# Editing a minibinder against an odorant binding protein

The target is an odorant binding protein from Calyptratae.

Target sequence: MKYFVALLVIVACVSAEEWKPKTADEIKTLRAACLQEHPLSEEQMNRMKVFDFPDEEAVRKYLMCTSEKMDVYCPHEGYHADRIAKQFKMDMVEDDVKKLAEDCISSNPKGDKANDVHVYEVHKCLMASEVGQKVKSYIKSRQEQLAKQA

Starting binder sequence: EEEEEIKELEELLFQIQDFMISLAIIMFSNNNDGDDEKAEKAEKMLDEAILMYLEVEKKIKKLQ

Modelled complex:
Amino acid sequence: MKYFVALLVIVACVSAEEWKPKTADEIKTLRAACLQEHPLSEEQMNRMKVFDFPDEEAVRKYLMCTSEKMDVYCPHEGYHADRIAKQFKMDMVEDDVKKLAEDCISSNPKGDKANDVHVYEVHKCLMASEVGQKVKSYIKSRQEQLAKQA
Amino acid sequence: EEEEEIKELEELLFQIQDFMISLAIIMFSNNNDGDDEKAEKAEKMLDEAILMYLEVEKKIKKLQ
């Protein structure tokens, strides 16, 4: 009994370790791993580089893989909107980003859909949201600025 | 063989683009949190990644 309680405390302490947003290097590594596991065609990669996400199995599974490795999605628990907010808030208020994520999740319920289809629908919703628009606009603007200097 | 090299370079562009996105998010988040040092570091890394992206694009264009 005493050792069983001590074991539960040890497991609980490990399980209670707070999730932290992934660093840029961690994201680079997990996305490279997902690309290896779910190879994309040149056409798919070219479209995704301009934020066009075709509804194709390889793309959906790649997106699910990255969402799982970032610990923002789990097939058993669904989405962690709080983690999405912490990871992707940028210059916005964290609770506003959490609301955007919750709205996308509730607007695109899983129902009887496969996990990758569900993840794909939520991803597209998030990319169309204010957070997604900020990312897309900034990257495009900075690339154009630096291309002029090059 | 040039087709295979182009494919490898396109995959590299895709990965650099993903890295640029992550750096931009981190730069803004650290700026929002008032951590100017981490925000400036992320911004510098972002600019370096963008320049690398442009160089790889140029290489692909020369091979085509």

All structures and changes in binding described here come from a computer model's predictions, and none was observed in an experiment.

## The faces of the two binder helices

Q: What does Q15D, in the binder's first helix, do to the starting design?

A: The variant is predicted to bind more weakly. Q15 rests against the target's L35, and with aspartate there the model cannot place the binder reliably. A shorter, charged side chain is plausibly a poorer neighbor for leucine, and aspartate is also less comfortable in a helix. The starting design stays.

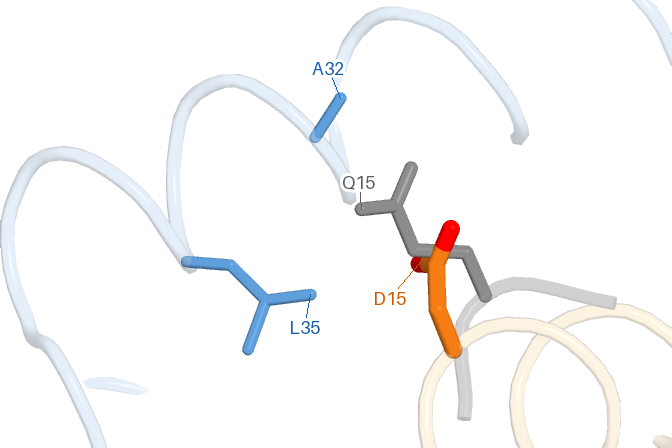
Q15D is shown near the target's A32 and L35, with the old side chain in gray, the new one in orange and target residues in blue. Throughout, dashed lines are the polar contacts of just the one model drawn; a bond that most other predictions lack is treated as absent in the text.

Q: What if S29Y, at the end of the first helix, is combined with L51N and Y53W in the second?

A: This variant scores below the starting design and is dropped. S29 forms a hydrogen bond with the backbone of the target's M90, while L51 only brushes the target's L146, and Y53 its K49 and Q143. The edited complex is too uncertain to read. Tyrosine may be too large for the serine's place, but any of the three edits could be responsible.

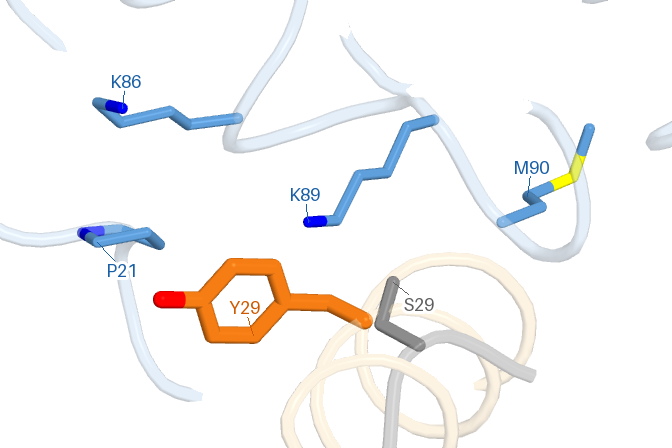
S29Y is shown with the target's P21, K86, K89 and M90.

Q: How does L54W, further along the second helix, fare?

A: It outperforms the starting design in silico. Leucine touches the target's L146 and A147, and tryptophan keeps both while also reaching Q143. Its broad ring probably covers more of this largely nonpolar stretch of target helix.

Elsewhere, the binder's A24 meets the target's I139, F28 meets K134, and E43 forms a hydrogen bond with Y138. In exchange, the binder's Q15 leaves L35, S22 leaves I27, and D33 loses its salt bridge to the target's K89. L54W is carried forward in the best design so far.

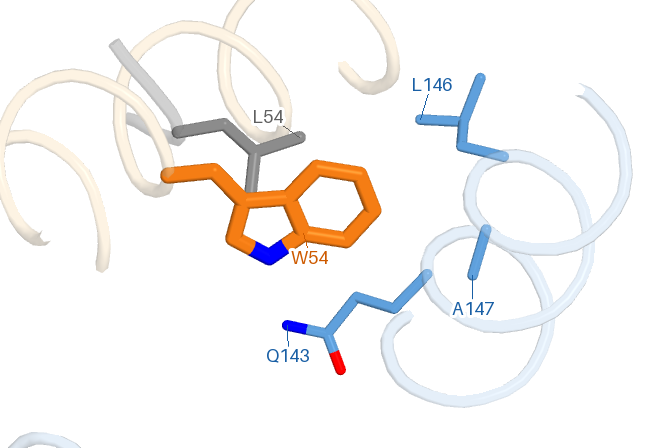
L54W is shown with the target's Q143, L146 and A147.

## Along the first helix to its tip

Q: What comes of reversing a charge early in the first helix with E10K?

A: The variant scores level with the best design so far. E10 forms a salt bridge with the target's K49 but also sits close to the like charge of its E42. Lysine removes that repulsion and pairs with E42, giving up K49. Trading one partner for another seems to yield no net gain, and the edit is not adopted here.

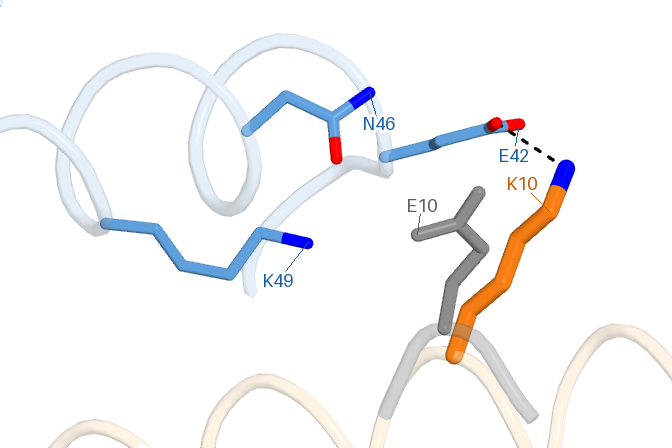
E10K is shown with the target's E42, N46 and K49.

Q: And S22E, in the middle of the same helix?

A: By the model, this variant is less likely to bind than the best design so far. The small S22 lies against the target's A24, and no dependable arrangement emerges with glutamate. There may be too little room for a longer side chain, or too little water around its charge. Serine stays.

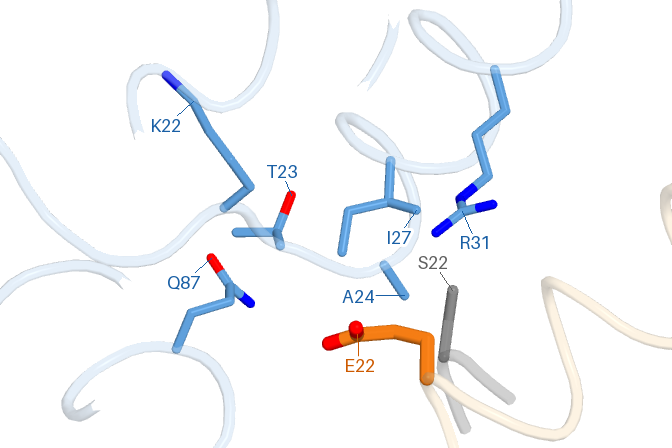
S22E is shown among the target's K22, T23, A24, I27, R31 and Q87.

Q: What happens when F14L, A24I and F28I are made together in the first helix?

A: The variant scores far below the best design so far, and none of its edits is kept. The binder's F14 nestles among the target's L35, L40, M45, M48 and Y62. The binder's A24 faces Y138 and I139, and its F28 spreads across M90, D91, K134 and Y138.

The model finds no convincing fit after the change. Shrinking the aromatic residues could leave gaps, and enlarging the alanine could crowd a close approach, though these effects cannot be separated.

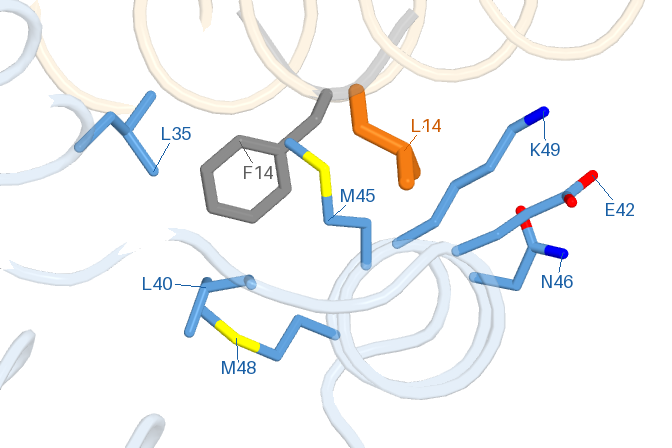
F14L is shown with the target's L35, L40, M45, M48 and K49 among its neighbors.

Q: Does N32D, at the tip of the first helix, make a difference?

A: It is predicted to bind far more weakly than the best design so far. N32 lies against the target's D91. Aspartate has nearly the same shape as asparagine but brings a negative charge, so repulsion from D91 is a likely cause, although the new complex is too poorly defined to show it. The edit is discarded.

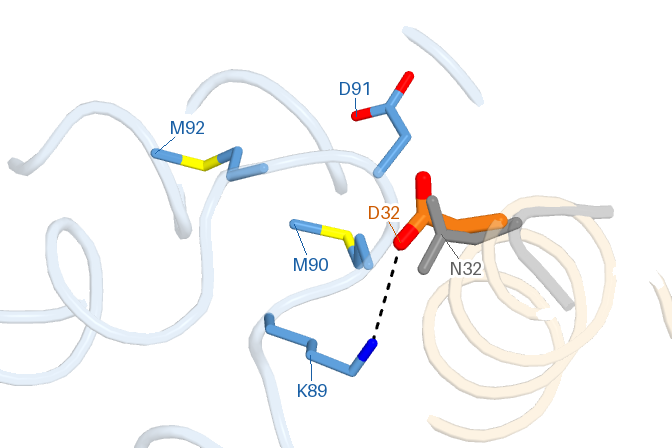
N32D is shown beside the target's K89, M90, D91 and M92.

Q: What if N32D is accompanied by Q17M and S29G?

A: The combination underperforms the best design so far in silico and is set aside. Q17 lies along the target's K49 and forms a hydrogen bond with its backbone, which a methionine side chain cannot do. S29 by now only grazes the target's M90, and glycine could loosen the end of the helix.

The binder's position becomes uncertain. N32D could account for the loss by itself, and the contacts do not explain why the drop is smaller than with that edit alone.

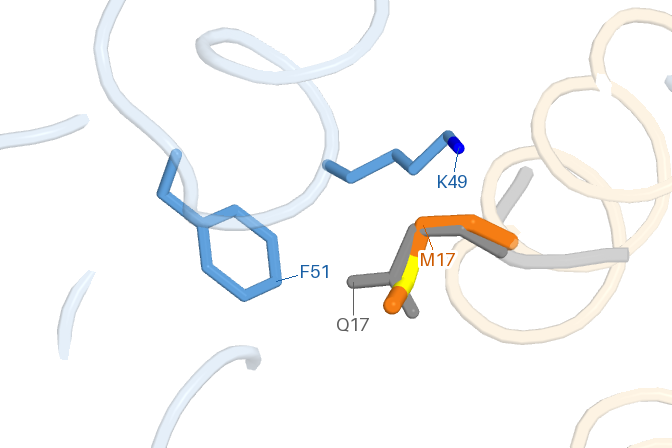
Q17M is shown with the target's K49 and F51.

Q: How does an aromatic residue do in the middle of the first helix, with Q17Y?

A: Predicted binding is about unchanged from the best design so far. Like glutamine, tyrosine lies along the target's K49 and forms a hydrogen bond with its backbone, and it also reaches F51. The binder's I21 gains contact with the target's I139, but F28 loses K134 and E43 loses its hydrogen bond to Y138, among other shifts. Gains and losses appear to cancel, and Q17 stays.

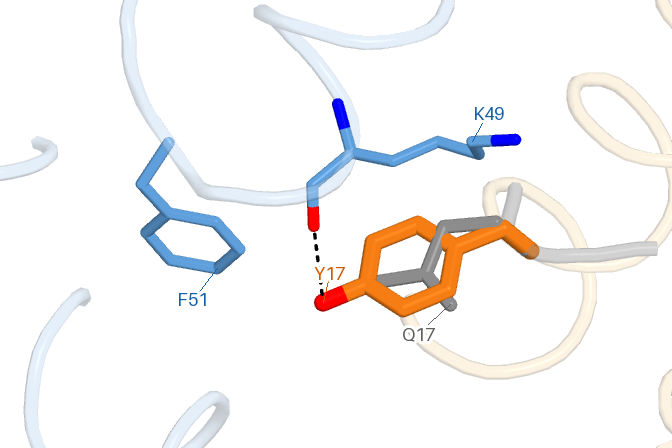
Q17Y is shown with the target's K49 and F51.

## Facing the target's C-terminal helix and R31 region

Q: What is the effect of M20I and N32V in the first helix, together with W54Q in the second?

A: By the model, the variant is far less likely to bind than the best design so far. M20 touches the target's I139, N32 its D91, and W54 its Q143, L146 and A147. No trustworthy structure results from the edits. Losing the helpful tryptophan ring probably contributes, but the branched isoleucine and valine may also fit badly. All three edits are dropped.

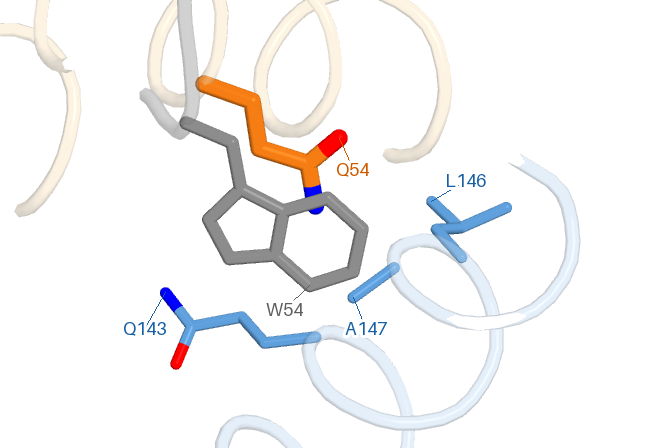
W54Q is shown with the target's Q143, L146 and A147.

Q: What does the charge reversal E11R do, early in the first helix?

A: It scores about the same as the best design so far. Glutamate touches the target's M45, whereas arginine leans toward L35, and the binder's Q15 and S22 regain the target's L35 and I27. Neither side chain at position 11 forms a salt bridge with the target, which may be why the sign of the charge matters little. E11 is retained.

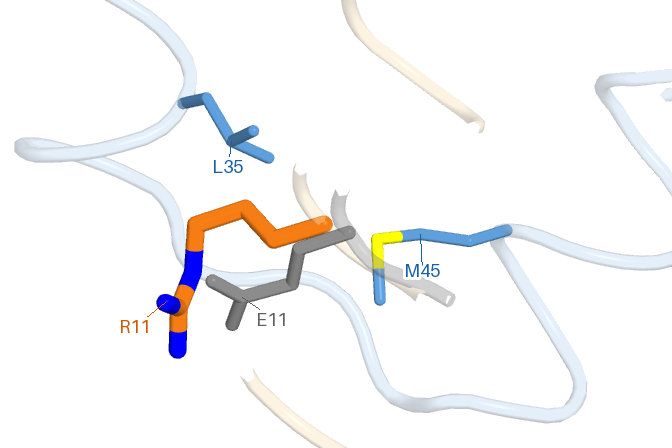
E11R is shown with the target's L35 and M45.

Q: How about D18F, midway along the first helix?

A: This variant is predicted to bind more weakly than the best design so far. D18 lies against the target's R31, forms a salt bridge with it, and makes a hydrogen bond with the target's Y62. Phenylalanine can make neither polar interaction, and the model leaves the complex unresolved. Its rigid ring may be hard to accommodate between these residues. The edit is not kept.

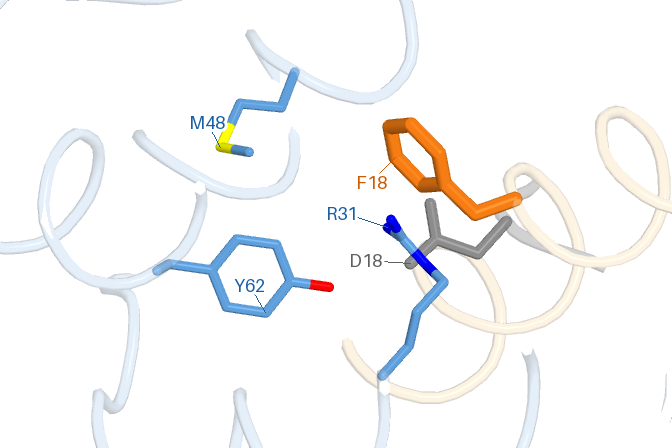
D18F is shown with the target's R31, M48 and Y62.

Q: And D18Y, made together with F28H and N32G?

A: The variant underperforms the best design so far by a wide margin in silico and is discarded. Tyrosine again puts a ring where aspartate meets the target's R31 and Y62. Histidine offers a smaller, more polar surface to the target's M90, D91, K134 and Y138, and glycine removes the side chain beside D91. With no reliable structure and three simultaneous edits, the cause remains open.

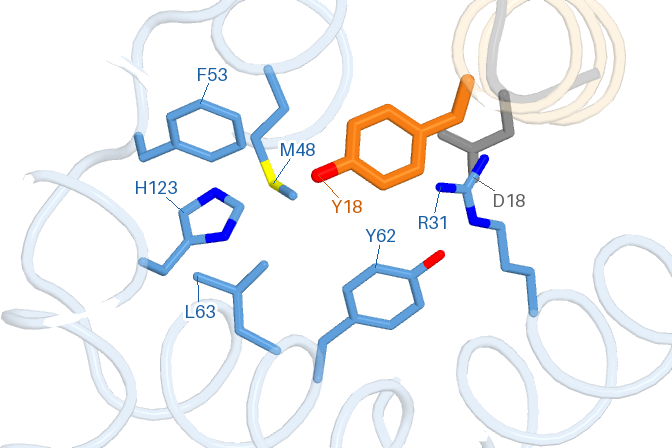
D18Y is shown with the target's R31, M48, F53, Y62, L63 and H123.

Q: What does the conservative edit I50V do in the second helix?

A: It scores far below the best design so far. I50 fits against the target's R142, Q143 and L146, and with valine the model no longer settles on a binding arrangement. Valine is only one carbon smaller, which suggests that isoleucine's full reach is needed to meet this helix. I50 stays.

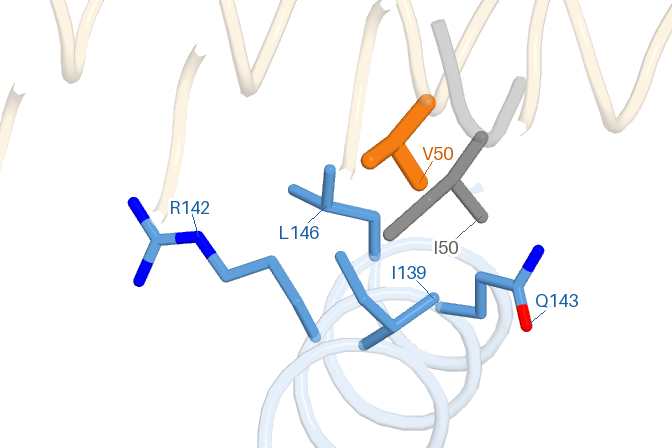
I50V is shown with the target's I139, R142, Q143 and L146.

Q: What happens in the first helix with D18M?

A: The variant is predicted to bind far more tightly than the best design so far. Methionine gives up the salt bridge to the target's R31 and the hydrogen bond to Y62. It still lies against R31 and now forms a hydrogen bond with it through the binder's backbone. Elsewhere, Q17 loses its hydrogen bond to the target's K49, and S22 and I26 lose contact with the target's A24.

These contacts alone do not explain so large a gain. A flexible, nonpolar chain may follow the arginine's hydrocarbon stem better than a rigid ring, while avoiding the cost of partly burying a charge. The failure of D18F therefore cannot be blamed simply on the lost salt bridge. D18M joins L54W in the best design so far.

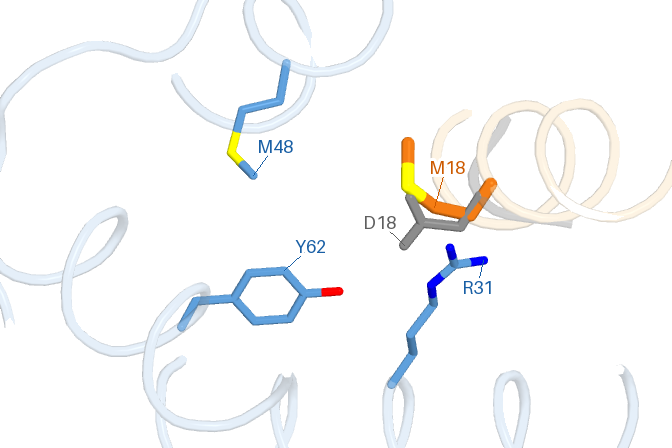
D18M is shown with the target's R31, M48 and Y62.

## Around the target's E42, K49 and D91

Q: How do E10K, S29A and N32H fare together, at opposite ends of the first helix?

A: They outperform the best design so far in silico, and all three are carried forward. K10 again replaces a salt bridge to the target's K49 with one to E42, relieving the like-charge pairing. A29 skims the target's M90 as serine did, and H32 takes over the contact with D91. The binder's Y53 also gains a hydrogen bond to the target's K49.

Alanine favors helices, and histidine can sit beside D91 without a negative charge. Still, no single edit can be credited, and E10K alone made no clear difference in an earlier design.

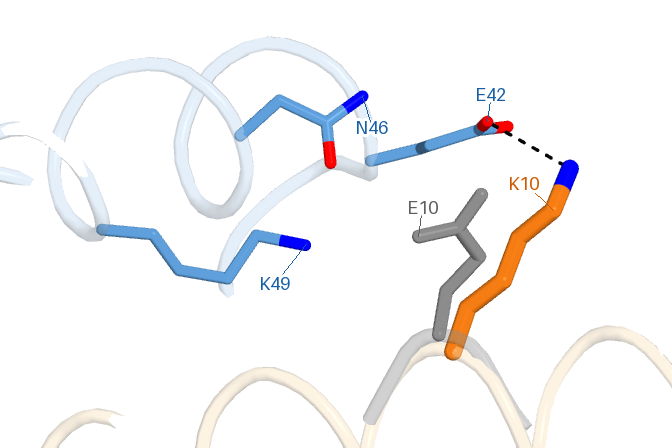
E10K is shown with the target's E42, N46 and K49.

Q: What does Q17M do as the only edit to this design?

A: By the model, the variant is far less likely to bind than the best design so far. Both glutamine and methionine lie against the target's K49, and glutamine's hydrogen bond there is already gone. The differences appear elsewhere: the binder's E43 loses its salt bridge to the target's R142 and its packing with Y138, and Y53 loses its hydrogen bond to K49.

New contacts of the binder's L13, Q15 and I21 with the target's K49, L35 and I139 do not make up for this. The edit may shift how the second helix sits, though the local contacts do not show why. Q17 stays.

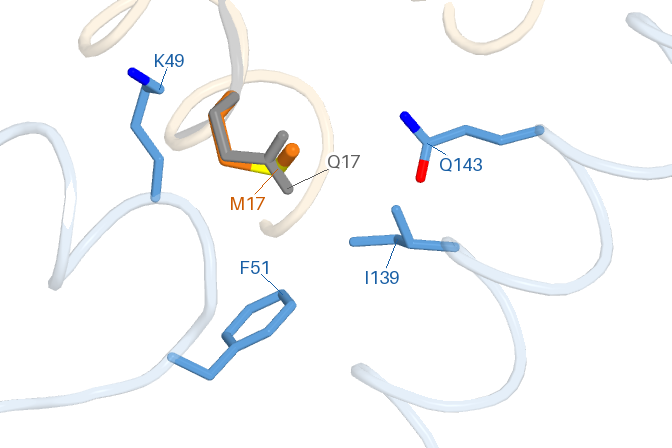
Q17M is shown with the target's K49, F51, I139 and Q143.

## What the target wants from a binder

The best design overall carries E10K, D18M, S29A, N32H and W54 in place of the original leucine. It is predicted to bind far more tightly than the starting design, with a confidently modelled interface.

Final binder sequence: EEEEEIKELKELLFQIQMFMISLAIIMFANNHDGDDEKAEKAEKMLDEAILMYWEVEKKIKKLQ

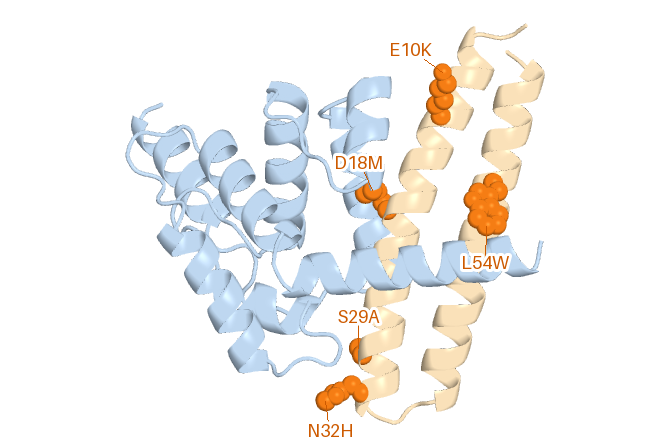
The whole final complex is shown with the target in pale blue, the binder in pale orange and the side chains that differ from the start as orange spheres.

The predictions favor a largely nonpolar face on the binder's first helix. F14 fills the patch around the target's L35, L40, M45, M48 and Y62, I21 and I25 meet its F51, F88, M90 and V135, and F28 spans its M90, D91, K134 and Y138. These positions were not edited individually, so the case for them rests mainly on their contacts. At position 18, against the target's R31, flexible methionine is strongly preferred to aspartate, while aromatic rings fare poorly.

On the second helix, the model favors isoleucine at 50 and a broad tryptophan at 54, together covering the target's R142, Q143, L146 and A147. The binder's E43 and D47 pair with R142, and its Y53 forms a hydrogen bond with K49. Position 17 appears to suit a side chain with a polar end, either glutamine or, in an earlier design, tyrosine. K10, A29 and H32 are favored as a set, while positions 10 and 11 each tolerate either charge.

The predictions argue against acidic residues at binder positions 15 and 22, and especially at 32 beside the target's D91. They also disfavor methionine at 17 and even the small reduction from isoleucine to valine at 50.